Scientist: A phenylalanine sits on a helical stretch of our target, the DUF1816 domain-containing protein from Acaryochloridaceae cyanobacterium RU_4_10. The binder is a nanobody, numbered sequentially along its chain.

The target is: MTLTLDDRQSILSVGWWLEVGATHPLRISYFGPFEDHTAAECAKHEFLEDFEHEKANIVYARARLCEPRQRVIYENELTIEDLKTSPPTFFEALVMR

The starting nanobody is: EVQLVESGGGLVQAGGSLRLSCAASGRTSGIYNVGWFRQAPGKERTFVARIIWSDGSTYYADSVKGRFTISRDNAKNTVYLQMNSLKPEDTAIYYCAAVVVTESDRVSTYWGQGTQVTVSS

Backbone model:
Amino acid sequence: MTLTLDDRQSILSVGWWLEVGATHPLRISYFGPFEDHTAAECAKHEFLEDFEHEKANIVYARARLCEPRQRVIYENELTIEDLKTSPPTFFEALVMR
Amino acid sequence: EVQLVESGGGLVQAGGSLRLSCAASGRTSGIYNVGWFRQAPGKERTFVARIIWSDGSTYYADSVKGRFTISRDNAKNTVYLQMNSLKPEDTAIYYCAAVVVTESDRVSTYWGQGTQVTVSS
């Protein structure tokens, strides 16, 4: 499965999303929504295989039931609520950036 | 606008203990969390532990769980790292860092200058 420009045009709705925290630049990206938790988990595994060669460092990837506020949240757009819901490893990446 | 100063480093034998302090000053009202990181010569800086300011919840790197304890003084803007059962592998410069909430619930980060910990065998 390949994440494409068409995914960027999807409506941001409540659903199962693949949430990816990465560096260079520091950001949280959302891909989806997927039909269910299993589909998002499958997308996670395929993403890690396909995107491992990108220059961005992946900090975490997880399937999550949520309503993203935007598809990509960059460092200067991060809020305290983003940090509260993020895995502890994202704190490490934010501070070390 | 937030300054962090580490202290308490030194030379200690393996199996010994040290307590590091991180004193925060300046515009400290927005501190969300404080963490400790360490860097051995020629290596990358790595995460050690962090504490959430509001509720005191903690998180530790696997390599220090059960040996290190992070805490804060409620009366002061000071965070501590109690390091027990020290090993030569713990030798590093220890840095504290803070995440601070700014306007519109955005965040900024700040670092201290570091304090040296040397564990001899």

Colleague: The structures and binding effects here all come from computation, not measurement. For the starting nanobody, the prediction settles on no reliable binding position.

Scientist: What is the expected outcome of N33I, in CDR1?

Colleague: Likely an improvement, so it becomes the best design so far. The nanobody now has a defined position, with its Ile33 against the target's Leu83 and Phe91. A branched hydrocarbon probably suits that greasy pair better than a polar amide.

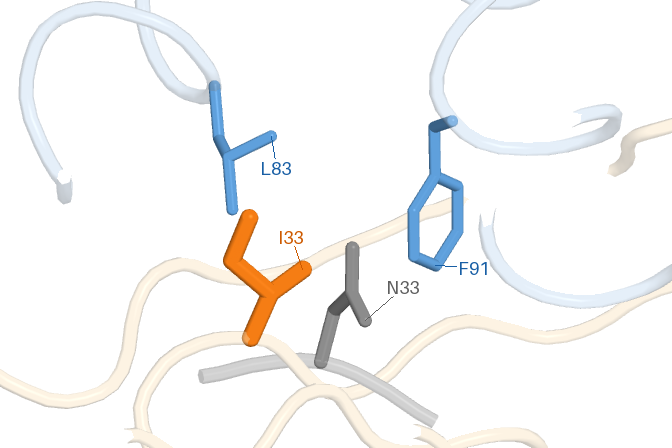
N33I beside target Leu83 and Phe91, with the old side chain gray, the new one orange and target residues blue. The close-ups each come from a single predicted structure, whose polar contacts are dashed; the text goes by what most predictions agree on, which may be fewer bonds.

Scientist: Any binding penalty from R50K, in CDR2?

Colleague: Yes, a predicted penalty, so Arg50 stays. Arginine lies against the target's Phe91, and with lysine the placement becomes uncertain. The charge is unchanged, which suggests that arginine's reach or flat guanidinium group matters.

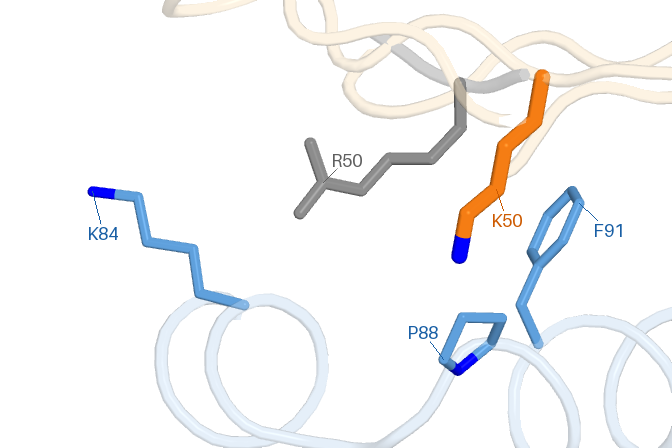
R50K with target Lys84, Pro88 and Phe91.

Scientist: Does D105R, in CDR3, strengthen binding?

Colleague: No, predicted binding stays about the same, and Asp105 remains. Aspartate only grazes the target's Leu78, while arginine brushes Asn76, Leu78 and Thr79. Such marginal contact may explain why reversing the charge matters so little.

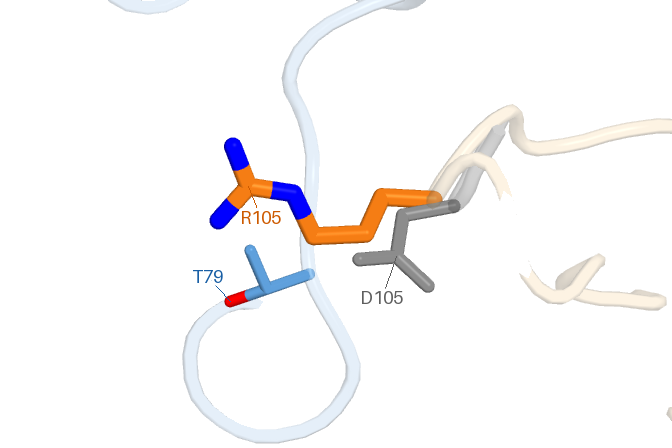
D105R near target Thr79.

Scientist: Does Y32W, in CDR1, weaken the interaction?

Colleague: No, the modelled interaction tightens, and Trp32 is carried forward. Tyrosine rests on the target's Ile80 alone, whereas tryptophan covers Leu78, Thr79, Ile80 and Leu83. The larger ring plausibly buries more of this mostly nonpolar patch. The binder's Val107 also gains a backbone hydrogen bond to the target's Arg97.

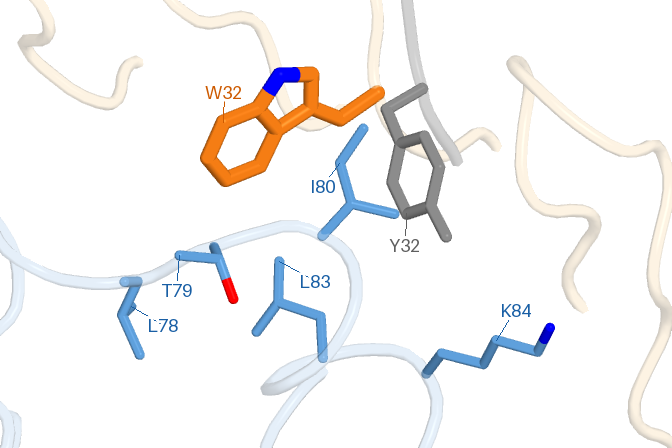
Y32W with target Leu78, Thr79, Ile80, Leu83 and Lys84.

Scientist: How does a mutant with R50W and S54Y, both in CDR2, compare with the best design so far?

Colleague: It probably underperforms, so neither is kept. In the current design, Arg50 both touches the target's Phe91 and hydrogen-bonds to the backbone of its Lys84. Tryptophan retains only the Phe91 contact, and the binder's Phe47 loses its own contact with that ring. Tyr54 leans on the target's Ile80, which serine hardly reaches. The missing hydrogen bond may contribute, but the two mutations can't be separated.

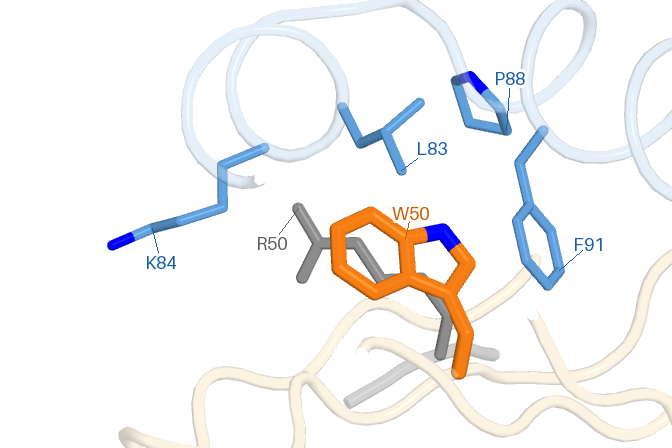
R50W with target Leu83, Lys84, Pro88 and Phe91.

Scientist: What should we expect from V107L with T109P, in CDR3?

Colleague: Likely better binding, and both are carried forward. Val107 touches the target's Leu94 and bonds through its backbone to Arg97. Leucine keeps those, extends to Glu75 and Leu78, and adds a backbone hydrogen bond to Glu75. Pro109 retains threonine's contact with the target's Val95 but gives up Leu94, while the binder's Asp105 settles against Asn76. Leucine's reach could help, as could proline stiffening the loop, so the credit belongs to the pair.

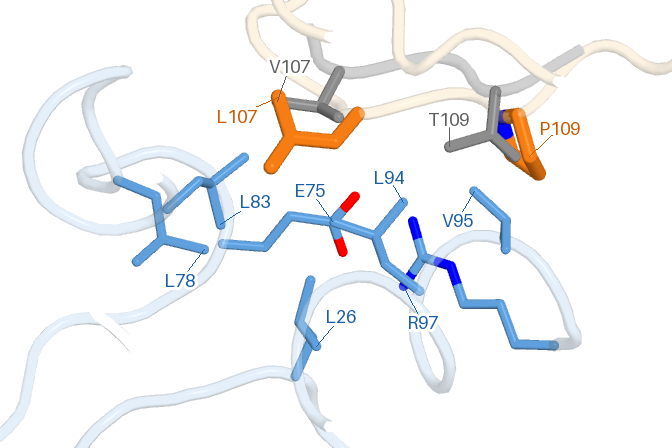
V107L and T109P with target Glu75, Leu78, Leu94, Val95 and Arg97.

Scientist: Does L107Q carry a penalty?

Colleague: Yes, the prediction is weaker binding, so Leu107 stays. Glutamine preserves the backbone bond to the target's Arg97 but loses the bond to Glu75 and the packing against Glu75, Leu78 and Leu94. The binder's Asp105 also leaves Asn76. An amide seems a poor substitute for hydrocarbon between two target leucines.

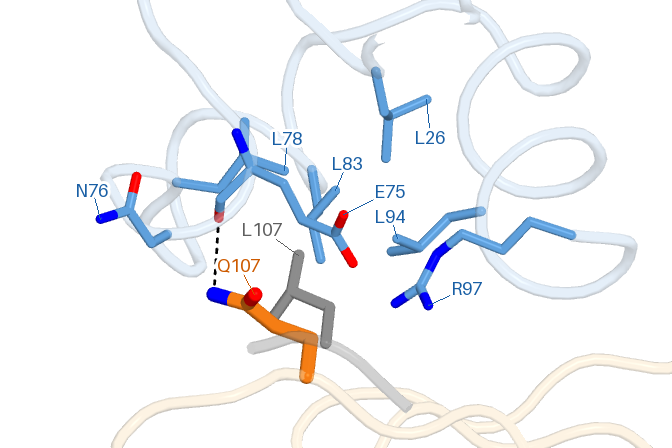
L107Q with target Glu75, Leu78, Leu94 and Arg97.

Scientist: Is binding stronger with I33W?

Colleague: No, it is predicted to be far weaker, and Ile33 is retained. Isoleucine fits against the target's Leu83 and Phe91, but with tryptophan no dependable complex emerges. The ring is probably too bulky, so being hydrophobic isn't enough here.

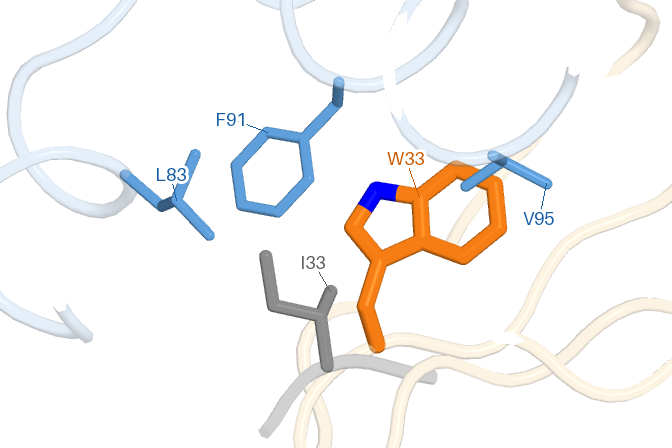
I33W with target Leu83, Phe91 and Val95.

Scientist: Do G35F in CDR1 and L107G together weaken the interaction?

Colleague: Yes, severely in the prediction, and both are dropped. Phe35 contacts the target's Phe91 and Val95, where glycine only skims Phe91. The binder's Tyr59 also gains Phe91, and its Phe47 forms a backbone hydrogen bond to Glu92. But its Ile33 and Val99 lose Phe91, its Ala97 loses Val95, and Gly107 holds none of leucine's contacts steadily. The new ring may crowd its neighbors while glycine loosens CDR3, though neither effect is isolated.

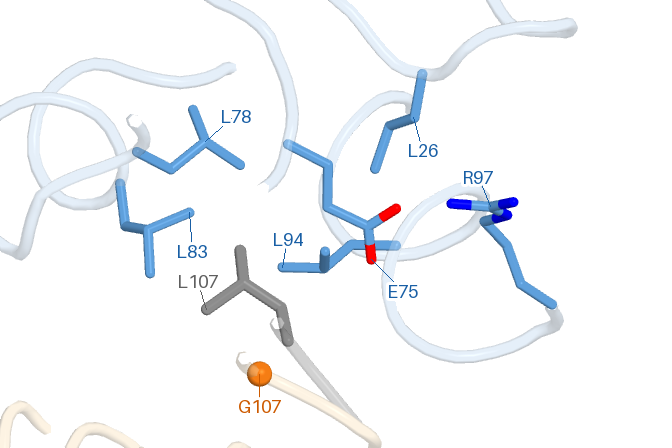
L107G with target Glu75, Leu78, Leu94 and Arg97.

Scientist: How does A97F, in the binder's CDR3, compare?

Colleague: It probably matches the best design so far, which keeps Ala97. Phenylalanine adds the target's Phe91 to alanine's contact with Val95. However, the binder's Phe37 and Val99 lose Phe91, and its Trp111 loses a hydrogen bond to the Val95 backbone. Gains and losses appear to cancel.

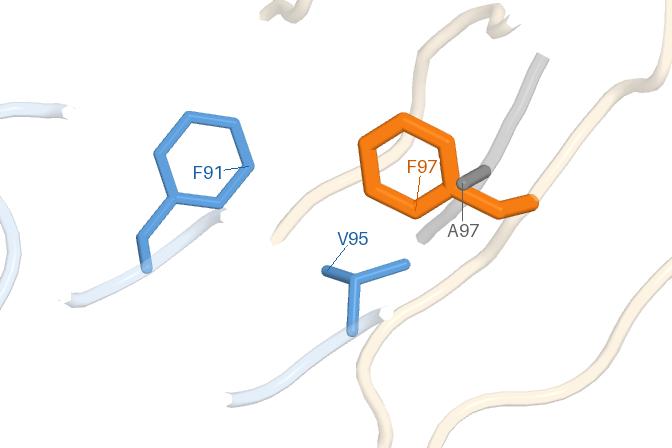
A97F with target Phe91 and Val95.

Scientist: What is the outlook for I33D with G35E?

Colleague: Binding is likely much impaired, so neither is adopted. Ile33 and Gly35 both face the target's Phe91, with Ile33 also meeting Leu83, and the mutant can't be placed with confidence. Burying carboxylates against nonpolar side chains is presumably costly, though either mutation could dominate.

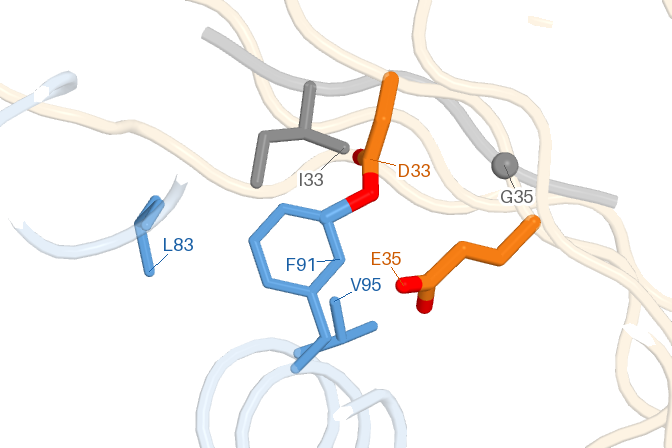
I33D and G35E with target Leu83, Phe91 and Val95.

Scientist: Is there any cost to the reversion W32Y?

Colleague: Yes, a large predicted cost, so Trp32 stays. Tyrosine touches the target's Ile80, Leu83 and Lys84, and even hydrogen-bonds to the backbones of Ile80 and Lys84. Yet it gives up Leu78 and Thr79, while the binder's Leu107 loses both interactions with Glu75 and its Asp105 loses Asn76. Tryptophan may help seat CDR3 as well, which the new hydrogen bonds apparently can't make up for.

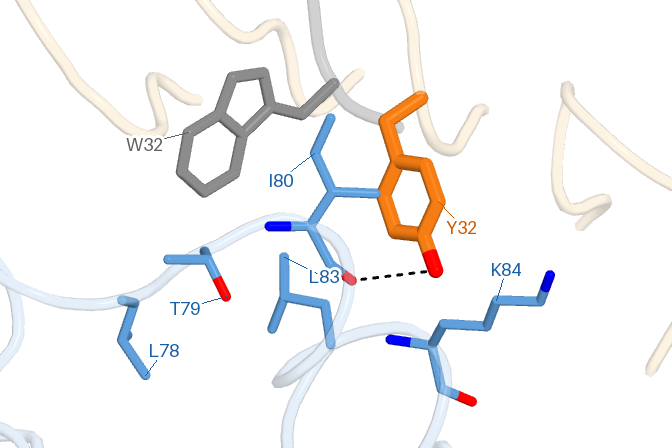
W32Y with target Leu78, Thr79, Ile80, Leu83 and Lys84.

Scientist: Does S54G strengthen binding?

Colleague: No, computed binding is about the same, and Ser54 remains. Serine scarcely meets the target's Ile80 and glycine makes no lasting contact, so there seems little to lose.

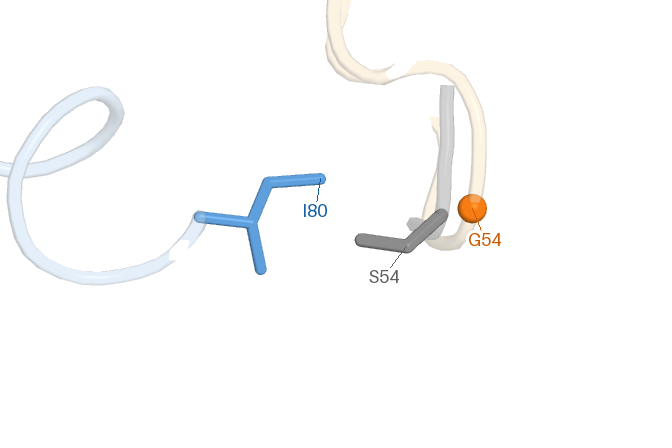
S54G near target Ile80.

Scientist: Is the interaction weaker with I52L, in CDR2?

Colleague: No, it is expected to be essentially unaffected, and Ile52 stays. Isoleucine contacts the target's Ile80 and Lys84. Leucine keeps only Lys84, but the binder's Ser54 moves onto Ile80, perhaps compensating.

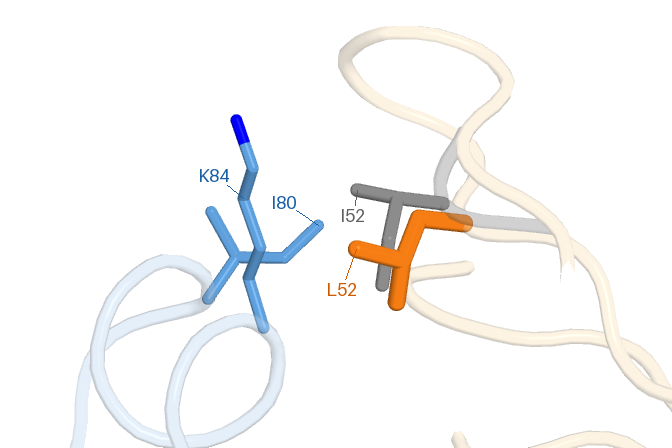
I52L with target Ile80 and Lys84.

Scientist: How does L107N fare against the best design so far?

Colleague: It probably underperforms by a wide margin and is set aside. Asparagine still touches the target's Glu75 and keeps the backbone bond to Arg97, but loses Leu78, Leu94 and the Glu75 hydrogen bond. The binder's Asp105 again leaves Asn76. As with glutamine, lost hydrophobic packing is the likely cause, though the contacts don't explain why this penalty is larger.

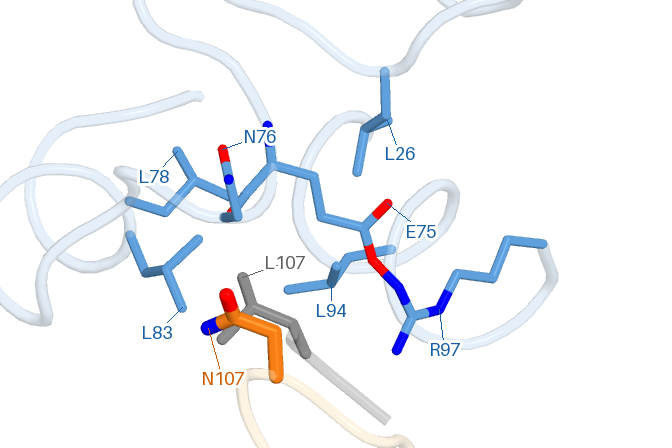
L107N with target Glu75, Leu78, Leu94 and Arg97.

Scientist: What is the expected effect of Y59K, in CDR2?

Colleague: Likely improved binding, so Lys59 is kept. Like tyrosine, it rests against the target's Pro88, but it adds hydrogen bonds to the backbones of Lys84 and Ser86. Its flexible chain and charged tip plausibly suit the carbonyls exposed where a target helix gives way to a loop.

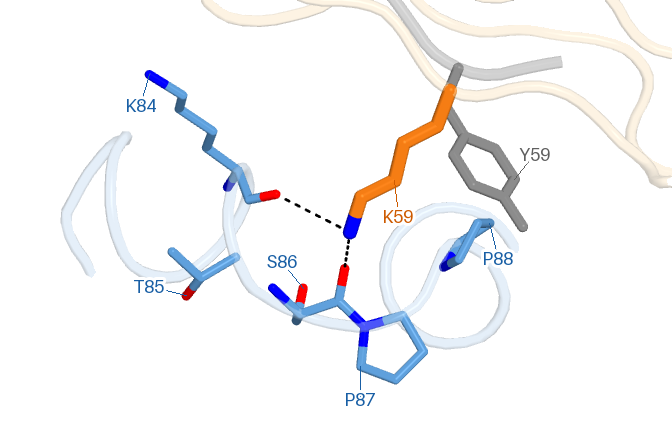
Y59K with target Lys84, Thr85, Ser86, Pro87 and Pro88.

Scientist: Which design is best overall?

Colleague: The one combining Y32W, N33I, Y59K, V107L and T109P. Its interface is confidently modelled, and it is predicted to bind far better than the starting nanobody.

Its sequence is: EVQLVESGGGLVQAGGSLRLSCAASGRTSGIWIVGWFRQAPGKERTFVARIIWSDGSTKYADSVKGRFTISRDNAKNTVYLQMNSLKPEDTAIYYCAAVVVTESDRLSPYWGQGTQVTVSS

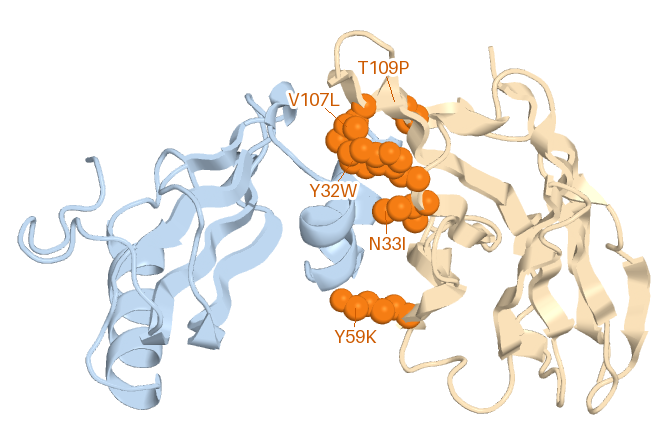
The whole final complex, with the target pale blue, the binder pale orange and side chains that differ from the start as orange spheres.

Scientist: So what does this target want from a binder?

Colleague: The predictions favor close-fitting hydrophobic cover for the target's Phe91 and the nearby Leu78, Ile80, Leu83, Leu94 and Val95. On the binder, that means a broad tryptophan at 32, a compact isoleucine at 33 and a leucine at 107, which arrives together with Pro109. Framework residues Phe37, Phe47 and Trp111 extend the cover across the target's Phe91, Val95 and Met96.

Around that core, the models favor long, positive hydrogen-bond donors aimed at the target's backbone: Arg50 for Lys84, and Lys59 for Lys84 and Ser86. The binder's Asp55 also forms a salt bridge with Lys84, although it sits near the like-charged Glu81.

Binder positions 52, 54, 97 and 105 each accept a substitution without predicted gain. The predictions argue against replacing Arg50, returning to tyrosine at 32, putting a bulky ring at 33 or an amide at 107, and pointing a pair of acidic side chains at the target's Phe91.